Substitutions in a minibinder against a Flavobacteriaceae cell division protein

The target is a cell division protein from Flavobacteriaceae, possibly a single domain of it.

Target sequence: MPLIEINTFINADLQTCFDLARNIDFHQTSLEHSKEKVVAGKTNGLIALNEWVTWEARHFGVKQKLISKITAFESPTYFADEMVSGAFKAFKHEHIFLQKGNQTIMIDKFHFETPYGVL

Starting binder sequence: MARKTKTRTRTPAPQTIRAGGLEIPVEATFRVTVPDDVSDEEIDRILDRLEEAVRNHPVFDRGPIIRRVVLG

Backbone model:
């Protein structure tokens, strides 16, 4: 299964980073650039275990929906979401937060299988 | 018996982005693991797109950006 891992250093405490990463209101503001929006489920606030969102995106001119659910949750160091319905065969996103001095290391791991294409 | 895979790592030059009072260094290590029949050129194209996406869409909204990169 393809894996993408991104490590990011953030000058903020663990709790702040953890809560921003799961803040649906913040995601909606940031998503204007990606042309993706929240259309159902947990449409605002801080998403937590077993909650879900439906994302709608335009990809190659076609509207596509993806439903993602929080399947693991350990505040303030870890949460994971998995696709329940969408264009992938499988998609899982792990969010890992580590304290390093007065900074947070945020690790995004994407496990996915596409129906066709590069990955 | 398992499918053979290959891994490419890229560490772009560090950058600092200010957003909402946060100072965010963009020091990212991208690690991409794919089946070994994916060409090096295709992996390089994906890595280039990942760098552009991360640079232009900071930090806490990575899910949507990565979905766009890998579906395209």
């Amino acid at each position: 299964m393809p894996l993408i891992e991104i490590n990011t250093f953030i000058n903020a405490d663990l709790q702040t980073c953890f809560d921003l990463a799961r803040n649906i209101d913040f995601h909606q503001t940031s998503l204007e650039h990606s042309k993706e929006k929240v259309v159902a489920g947990k449409t605002n606030g801080l998403i937590a275990l077993n909650e879900w969102v439906t994302w709608e995106a335009r990809h190659f001119g076609v509207k596509q929906k993806l439903i993602s659910k929080i399947t693991a949750f350990e505040s303030p160091t870890y949460f994971a979401d998995e696709m329940v319905s969408g264009a992938f065969k499988a998609f899982k996103h792990e969010h890992i937060f580590l304290q390093k001095g007065n900074q947070t290391i945020m690790i995004d791991k994407f496990h996915f299988e596409t129906p066709y294409g590069v990955l | 018996m398992a499918r053979k895979t290959k891994t490419r790592t890229r560490t772009p030059a560090p950058q600092t982005i200010r957003a909402g009072g946060l100072e965010i260094p963009v020091e990212a290590t991208f690690r991409v693991t794919v089946p070994d029949d994916v060409s090096d050129e295709e992996i390089d194209r994906i890595l280039d797109r990942l760098e552009e996406a991360v640079r232009n869409h900071p930090v806490f909204d990575r899910g949507p950006i990565i979905r766009r990169v890998v579906l395209g």

All structures and outcomes here are computed, with effects on binding inferred from modelled complexes and never measured.

Step 1. The binder receives p.Glu27Gln and p.Arg62Asn. Its strand residue Glu27 only grazes target Asn7 to Phe9, while its helical Arg62 touches target Ile6, hydrogen-bonds to Thr8 and forms a salt bridge with Asp108. The pair is predicted to boost binding greatly and is carried forward. Gln27 makes a backbone hydrogen bond with target Phe9, and Asn62 hydrogen-bonds to Asp108 while still touching Ile6. Longer strand pairing and a more compact residue at 62 may both contribute.

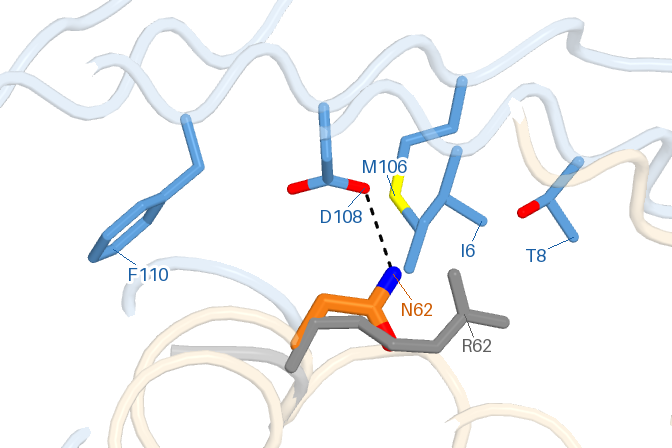
Binder p.Arg62Asn near target Ile6, Thr8 and Asp108, with the old side chain gray, the new one orange and target residues blue. These views use one predicted model apiece and draw its polar contacts as dashes; the text counts only contacts that most of the models share.

Step 2. Next come p.Ala28Ser and p.Phe60Trp. Binder Ala28 has little contact, whereas the loop residue Phe60 nestles among target Ile10, Cys17, Leu20, Ala21, Phe26 and Met106. This design scores above the best design so far and replaces it. Ser28 hydrogen-bonds to target Thr8, and Trp60 keeps the pocket contacts while bonding to the Cys17 backbone. Each probably helps by adding a polar anchor, though their shares are unknown.

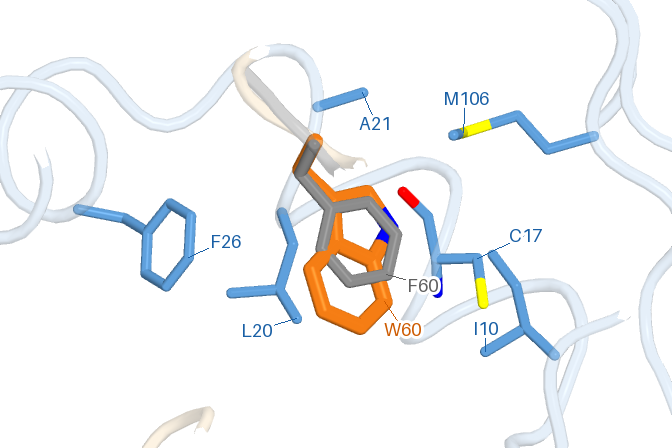
Binder p.Phe60Trp among target Ile10, Cys17, Leu20, Ala21, Phe26 and Met106.

Step 3. In the binder's second helix, p.Ile66Val accompanies p.Arg68Trp. Ile66 rests on target Ile4, Ile6 and Phe110, and Arg68 hydrogen-bonds to His59 and the Arg58 backbone. The combination is predicted to be harmful and is dropped. Val66 reaches only target Phe110, while Trp68 trades the arginine's bonds for one to Glu36. Thinner hydrophobic packing, the lost bonds or both could be responsible.

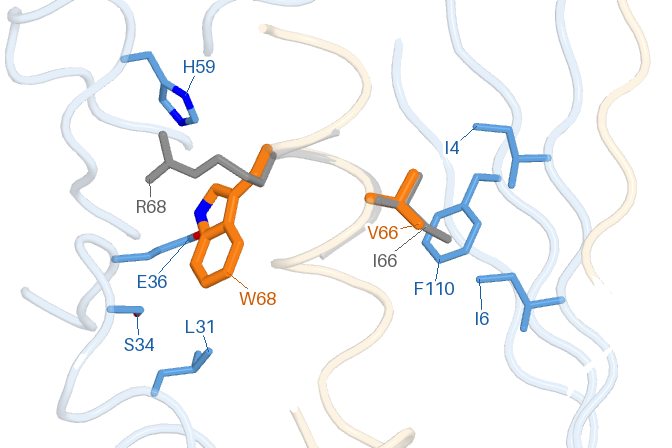
Binder p.Arg68Trp and p.Ile66Val with target Ile4, Ile6, Glu36, His59 and Phe110.

Step 4. The substitutions p.Ile24Leu and p.Phe30Pro alter the binder's strand, where Ile24 touches target Asn11 and Phe30 covers Ile6. The result comes out far behind in the prediction and is discarded. Leu24 shifts to target Ala12, and Pro30 hardly reaches Ile6. Proline lacks an amide hydrogen and fits strands poorly, making it the likelier cause.

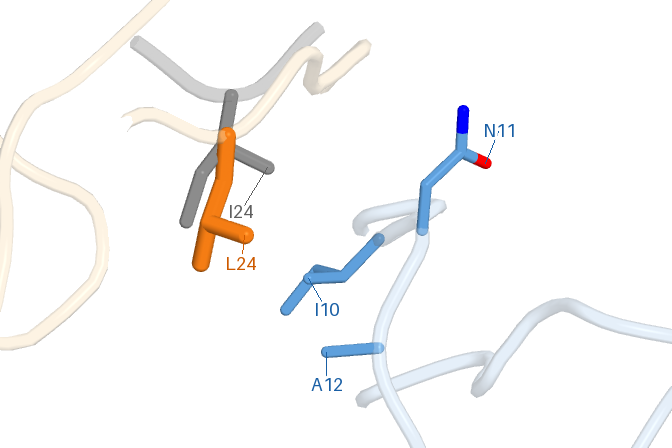
Binder p.Ile24Leu beside target Ile10, Asn11 and Ala12.

Step 5. Here p.Pro25Leu is paired with p.Leu71Val. Binder Pro25 lies against target Asn11, and Leu71, near the end of the second helix, against His59, Ala87 and Phe88. Predicted binding diminishes sharply, so neither is kept. Leu25 gains a backbone hydrogen bond with target Asn11, but Val71 retains only Phe88. Valine may be too short to span this patch.

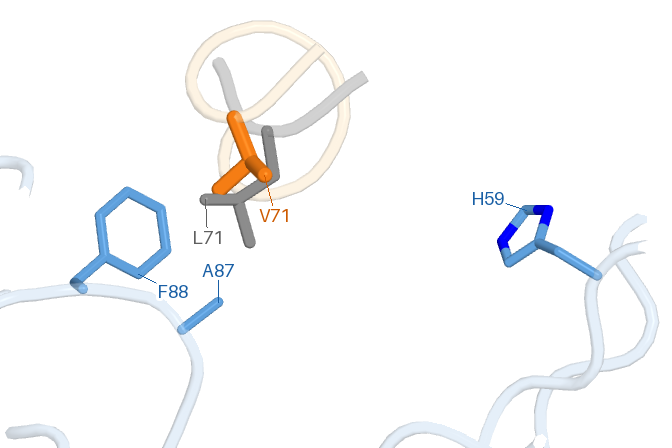
Binder p.Leu71Val facing target His59, Ala87 and Phe88.

Step 6. This step combines p.Ile66Phe and p.Arg68Val. Binder Ile66 contacts target Ile4, Ile6 and Phe110, while Arg68 bonds to Arg58 and His59. The variant scores far below the best design so far and is set aside. Despite its size, Phe66 loses target Ile6, and Val68 scarcely meets His59. Shape may matter more than bulk at 66, and valine has no polar group to replace arginine's bonds.

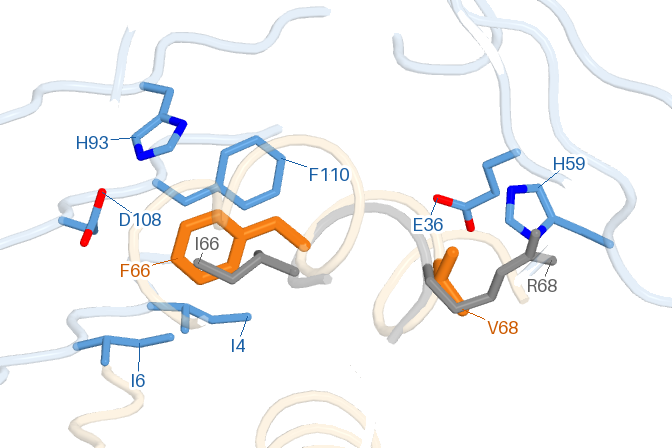
Binder p.Ile66Phe and p.Arg68Val with target Ile4, Ile6, His59 and Phe110.

Step 7. The binder takes p.Arg31Phe and p.Asn62Arg. Its Arg31 holds target Glu5 through backbone pairing and a salt bridge, and its Asn62 hydrogen-bonds to Asp108. Together they are predicted to be very harmful and are rejected. Phe31 preserves the backbone pairing but forfeits the charge pair. Arg62 recovers its links to target Thr8 and Asp108, yet binder Ile66 loses Ile6, so the long side chain may disturb nearby packing.

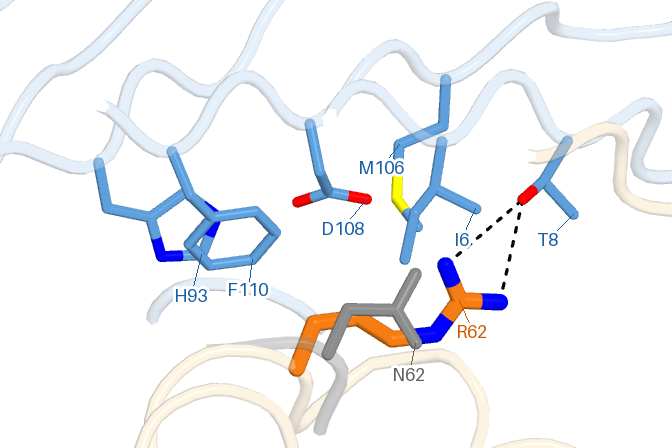
Binder p.Asn62Arg near target Ile6, Thr8, Asp108 and Phe110.

Step 8. Now p.Pro25Gln joins p.Asn62Leu, replacing binder residues that touch target Asn11 and target Ile6 and Asp108, respectively. The pair is predicted to be harmless but brings no gain, so the best design so far stays. Gln25 pairs with the backbone of target Asn11, and Leu62 gives up the Asp108 hydrogen bond while reaching Phe110. That bond seems dispensable, perhaps because hydrophobic contact compensates.

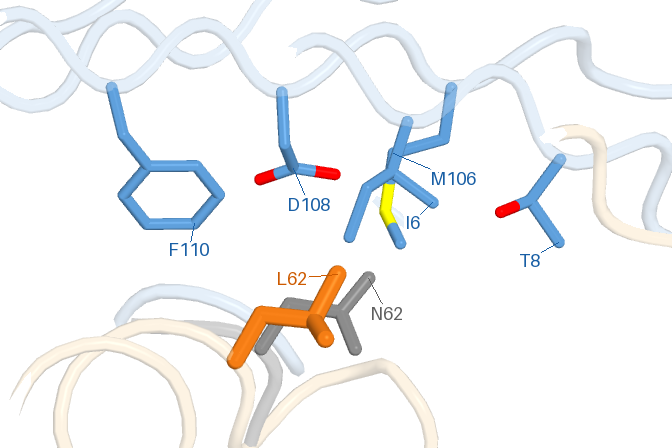
Binder p.Asn62Leu near target Ile6, Asp108 and Phe110.

Step 9. With p.Ser28Gln and p.Leu50Gln, the binder changes its hydrogen-bond partner for target Thr8 and a first-helix residue that skims Ile4 and Ile6. The design falls far behind in the prediction and is dropped. Gln28 still bonds to target Thr8, and Gln50 remains marginal, so these contacts explain little. Leucine at 50 may instead support the binder's own core.

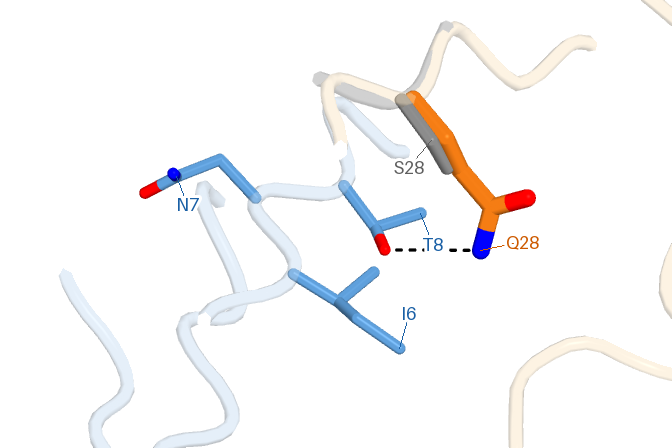
Binder p.Ser28Gln beside target Ile6, Asn7 and Thr8.

Step 10. At the binder's C-terminus come p.Leu71Trp and p.Gly72Asp. Leu71 sits on target His59, Ala87 and Phe88, and Gly72 just brushes His59 and Phe60. The pair is predicted to diminish binding and is not kept. Trp71 adds target Gln64 and Pro115, and Asp72 hydrogen-bonds to His59. However, binder residues 62, 66 and 67 all lose contacts, suggesting that a bulkier end unseats the helix.

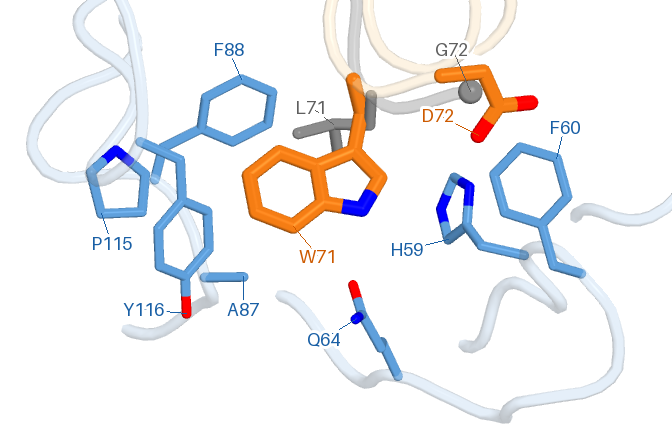
Binder p.Leu71Trp and p.Gly72Asp with target His59, Phe60, Gln64, Ala87, Phe88 and Pro115.

Step 11. The substitutions p.Pro64Phe and p.Val70Pro fall in the binder's second helix. Pro64 meets target Leu31 and Trp55, and Val70 meets Phe88 and Phe112. The variant scores below the best design so far, which stands. Phe64 adds target His27, but Pro70 has no stable contact. Proline late in a helix disrupts backbone hydrogen bonding, which may pull this position off its aromatic partners.

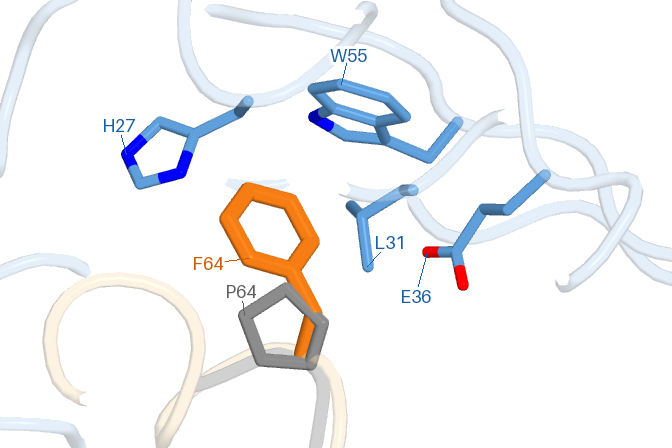
Binder p.Pro64Phe near target His27, Leu31 and Trp55.

Step 12. Next are p.Val32Tyr and p.Val38Gly. Binder Val32 lies at the fringe of target Leu3 and Ile4, while the loop residue Val38 touches Val118. The prediction puts this pair behind, and it is discarded. Tyr32 settles against target Leu3, Ile4 and Phe112, but Gly38 loses its hold and binder Val34 leaves Leu119. A looser grip on the target's tail may outweigh the aromatic gain.

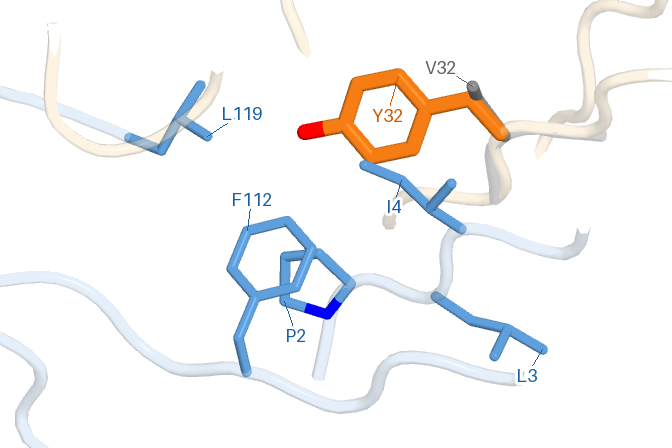
Binder p.Val32Tyr with target Leu3, Ile4, Phe112 and Leu119.

Step 13. The binder acquires p.Phe30Asn and p.Glu42Asp. Its Phe30 covers target Ile6, and Glu42 in its first helix leans on Leu119. These substitutions are predicted to be harmful and are left out. Both shorter side chains only graze their former partners. As in step 4, uncovering target Ile6 is a plausible cost, though again a second substitution clouds the comparison.

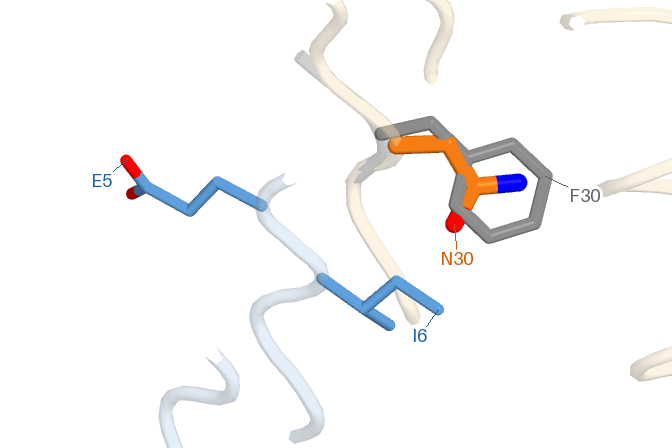
Binder p.Phe30Asn beside target Glu5 and Ile6.

Step 14. In the binder's loop, p.Pro58His comes with p.Val59Tyr. Pro58 touches target Phe26 and Ser30, and Val59 touches Thr8, Ile10 and Met106. Predicted binding diminishes, and the pair is dropped. His58 keeps only target Ser30, Tyr59 barely reaches Met106, and binder Trp60 loses its bond to Cys17. The larger residues probably distort the loop that positions the tryptophan.

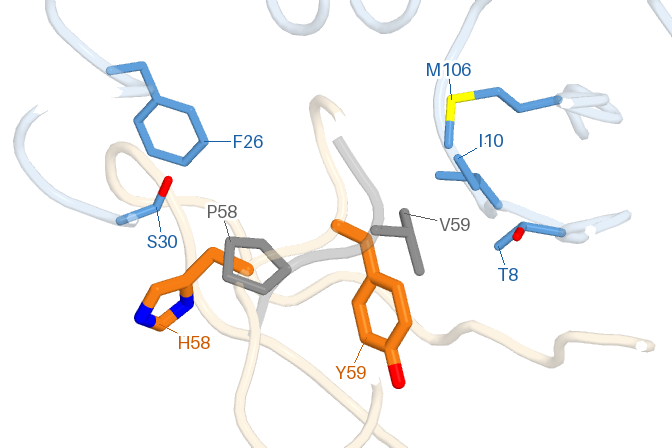
Binder p.Val59Tyr and p.Pro58His with target Thr8, Ile10, Phe26, Ser30 and Met106.

Step 15. The same loop receives p.Trp60Phe and p.Asp61Pro. Binder Trp60 fills its pocket and bonds to target Cys17, while Asp61 hydrogen-bonds to His27 and Ser30. This design comes out behind in the prediction and is not adopted. Phe60 keeps the pocket contacts and gains a backbone bond to target Ser30, but the Cys17 bond goes and Pro61 merely touches His27. The net loss of polar anchors is a likely reason.

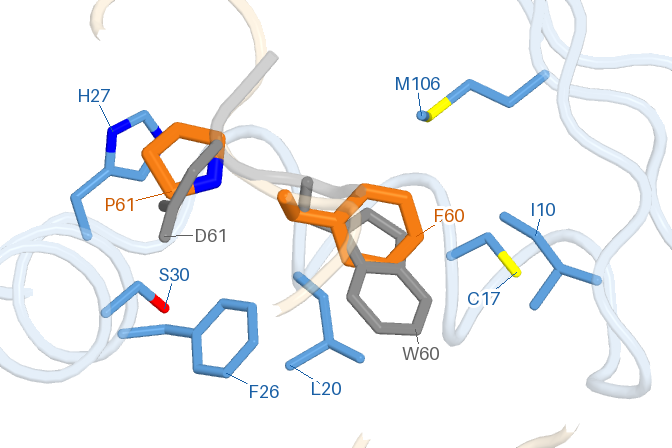
Binder p.Trp60Phe and p.Asp61Pro with target Cys17, Leu20, Phe26, His27 and Ser30.

Step 16. Here p.Pro25Gln is combined with p.Leu71Val. Binder Pro25 touches target Asn11, and Leu71 spans His59, Ala87 and Phe88. The variant scores below the best design so far and is rejected. Gln25 again pairs with target Asn11, and Val71 again keeps only Phe88. Since Gln25 was part of a neutral pair in step 8, the shortened side chain at 71 is the stronger suspect.

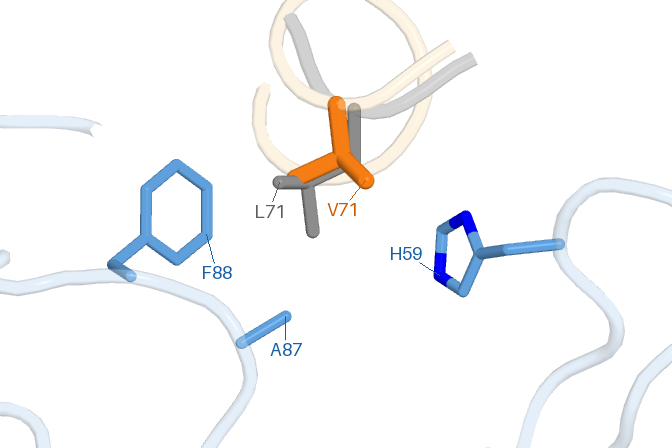
Binder p.Leu71Val against target His59, Ala87 and Phe88.

Step 17. The binder takes p.Val34Ile and p.Leu50Thr. Its Val34 rests on target Leu119, and its Leu50 has only glancing contact with Ile4 and Ile6. The pair is predicted to be strongly harmful and is discarded. Ile34 switches to target Val118, and Thr50 stays peripheral. Such small contact changes hardly explain the drop, but as in step 9, a polar residue at 50 may weaken the binder's fold.

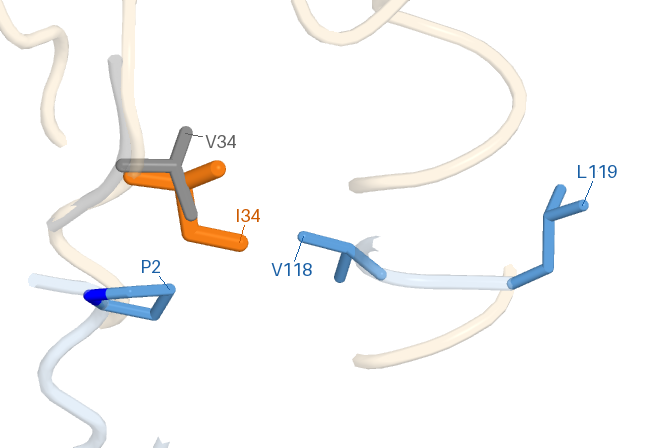
Binder p.Val34Ile near target Val118 and Leu119.

Step 18. The substitutions p.Pro25Val and p.Arg68Glu replace the binder's contact with target Asn11 and its hydrogen bonds to Arg58 and His59. The design comes out behind in the prediction and is dropped. Val25 pairs with the backbone of target Asn11, while Glu68 loses both bonds and touches Lys35 instead. Glutamate cannot donate hydrogen bonds as arginine does, and nearby target Glu36 may repel it.

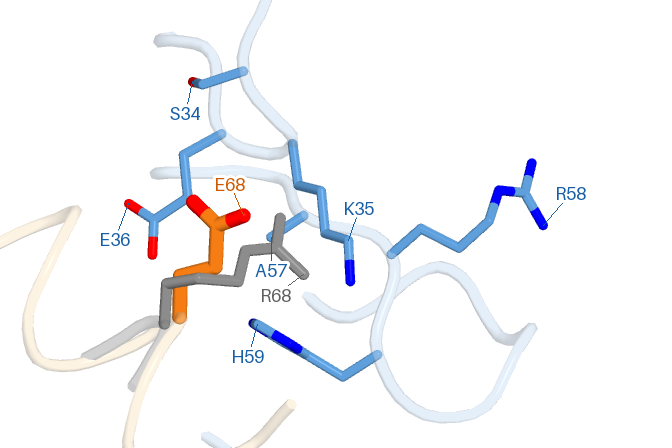
Binder p.Arg68Glu near target Lys35, Glu36, Arg58 and His59.

The best design overall is that of step 2, carrying p.Glu27Gln, p.Ala28Ser, p.Phe60Trp and p.Arg62Asn. It scores far above the starting binder, with a confidently predicted interface.

Final binder sequence: MARKTKTRTRTPAPQTIRAGGLEIPVQSTFRVTVPDDVSDEEIDRILDRLEEAVRNHPVWDNGPIIRRVVLG

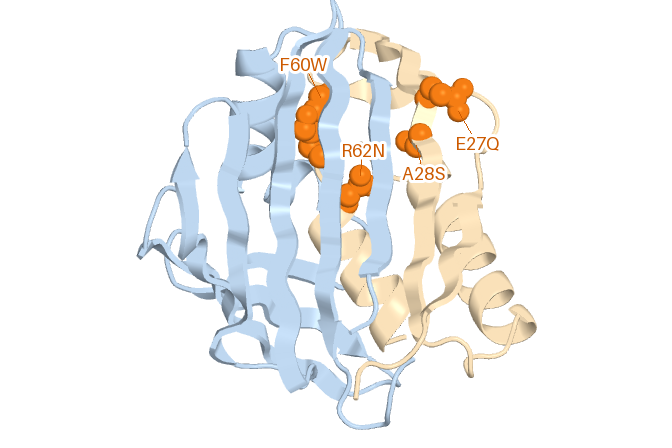
The final complex, with the target pale blue, the binder pale orange and side chains that differ from the start as orange spheres.

Because substitutions came in pairs, preferences at single positions remain inferences. The predictions favor a binder strand that pairs with target Leu3, Glu5, Asn7 and Phe9 through backbone hydrogen bonds. Along it, they favor a small hydroxyl at binder 28 for target Thr8, a large hydrophobe at 30 for Ile6, and a positive charge at 31 for Glu5. Binder Val34, Val38 and Glu42 hold the target's Val118 and Leu119.

In the binder's loop, the predictions favor compact residues at 58 and 59, tryptophan at 60 for the pocket around target Cys17, and a hydrogen-bonding residue at 61 for His27 and Ser30. In the helix that follows, they favor asparagine or perhaps leucine at 62, and medium aliphatic residues at 66, 70 and 71 for target Ile4, Ile6, Phe88, Phe110 and Phe112. Binder Arg68 suits target Arg58 and His59, and Arg67, never varied, pairs with target Glu36.

The predictions argue against new prolines at binder 30, 61 or 70, polar residues at 50, and resizing 66 or 71 in either direction. Extra bulk and new contacts tend to bring no predicted gain when established ones are lost.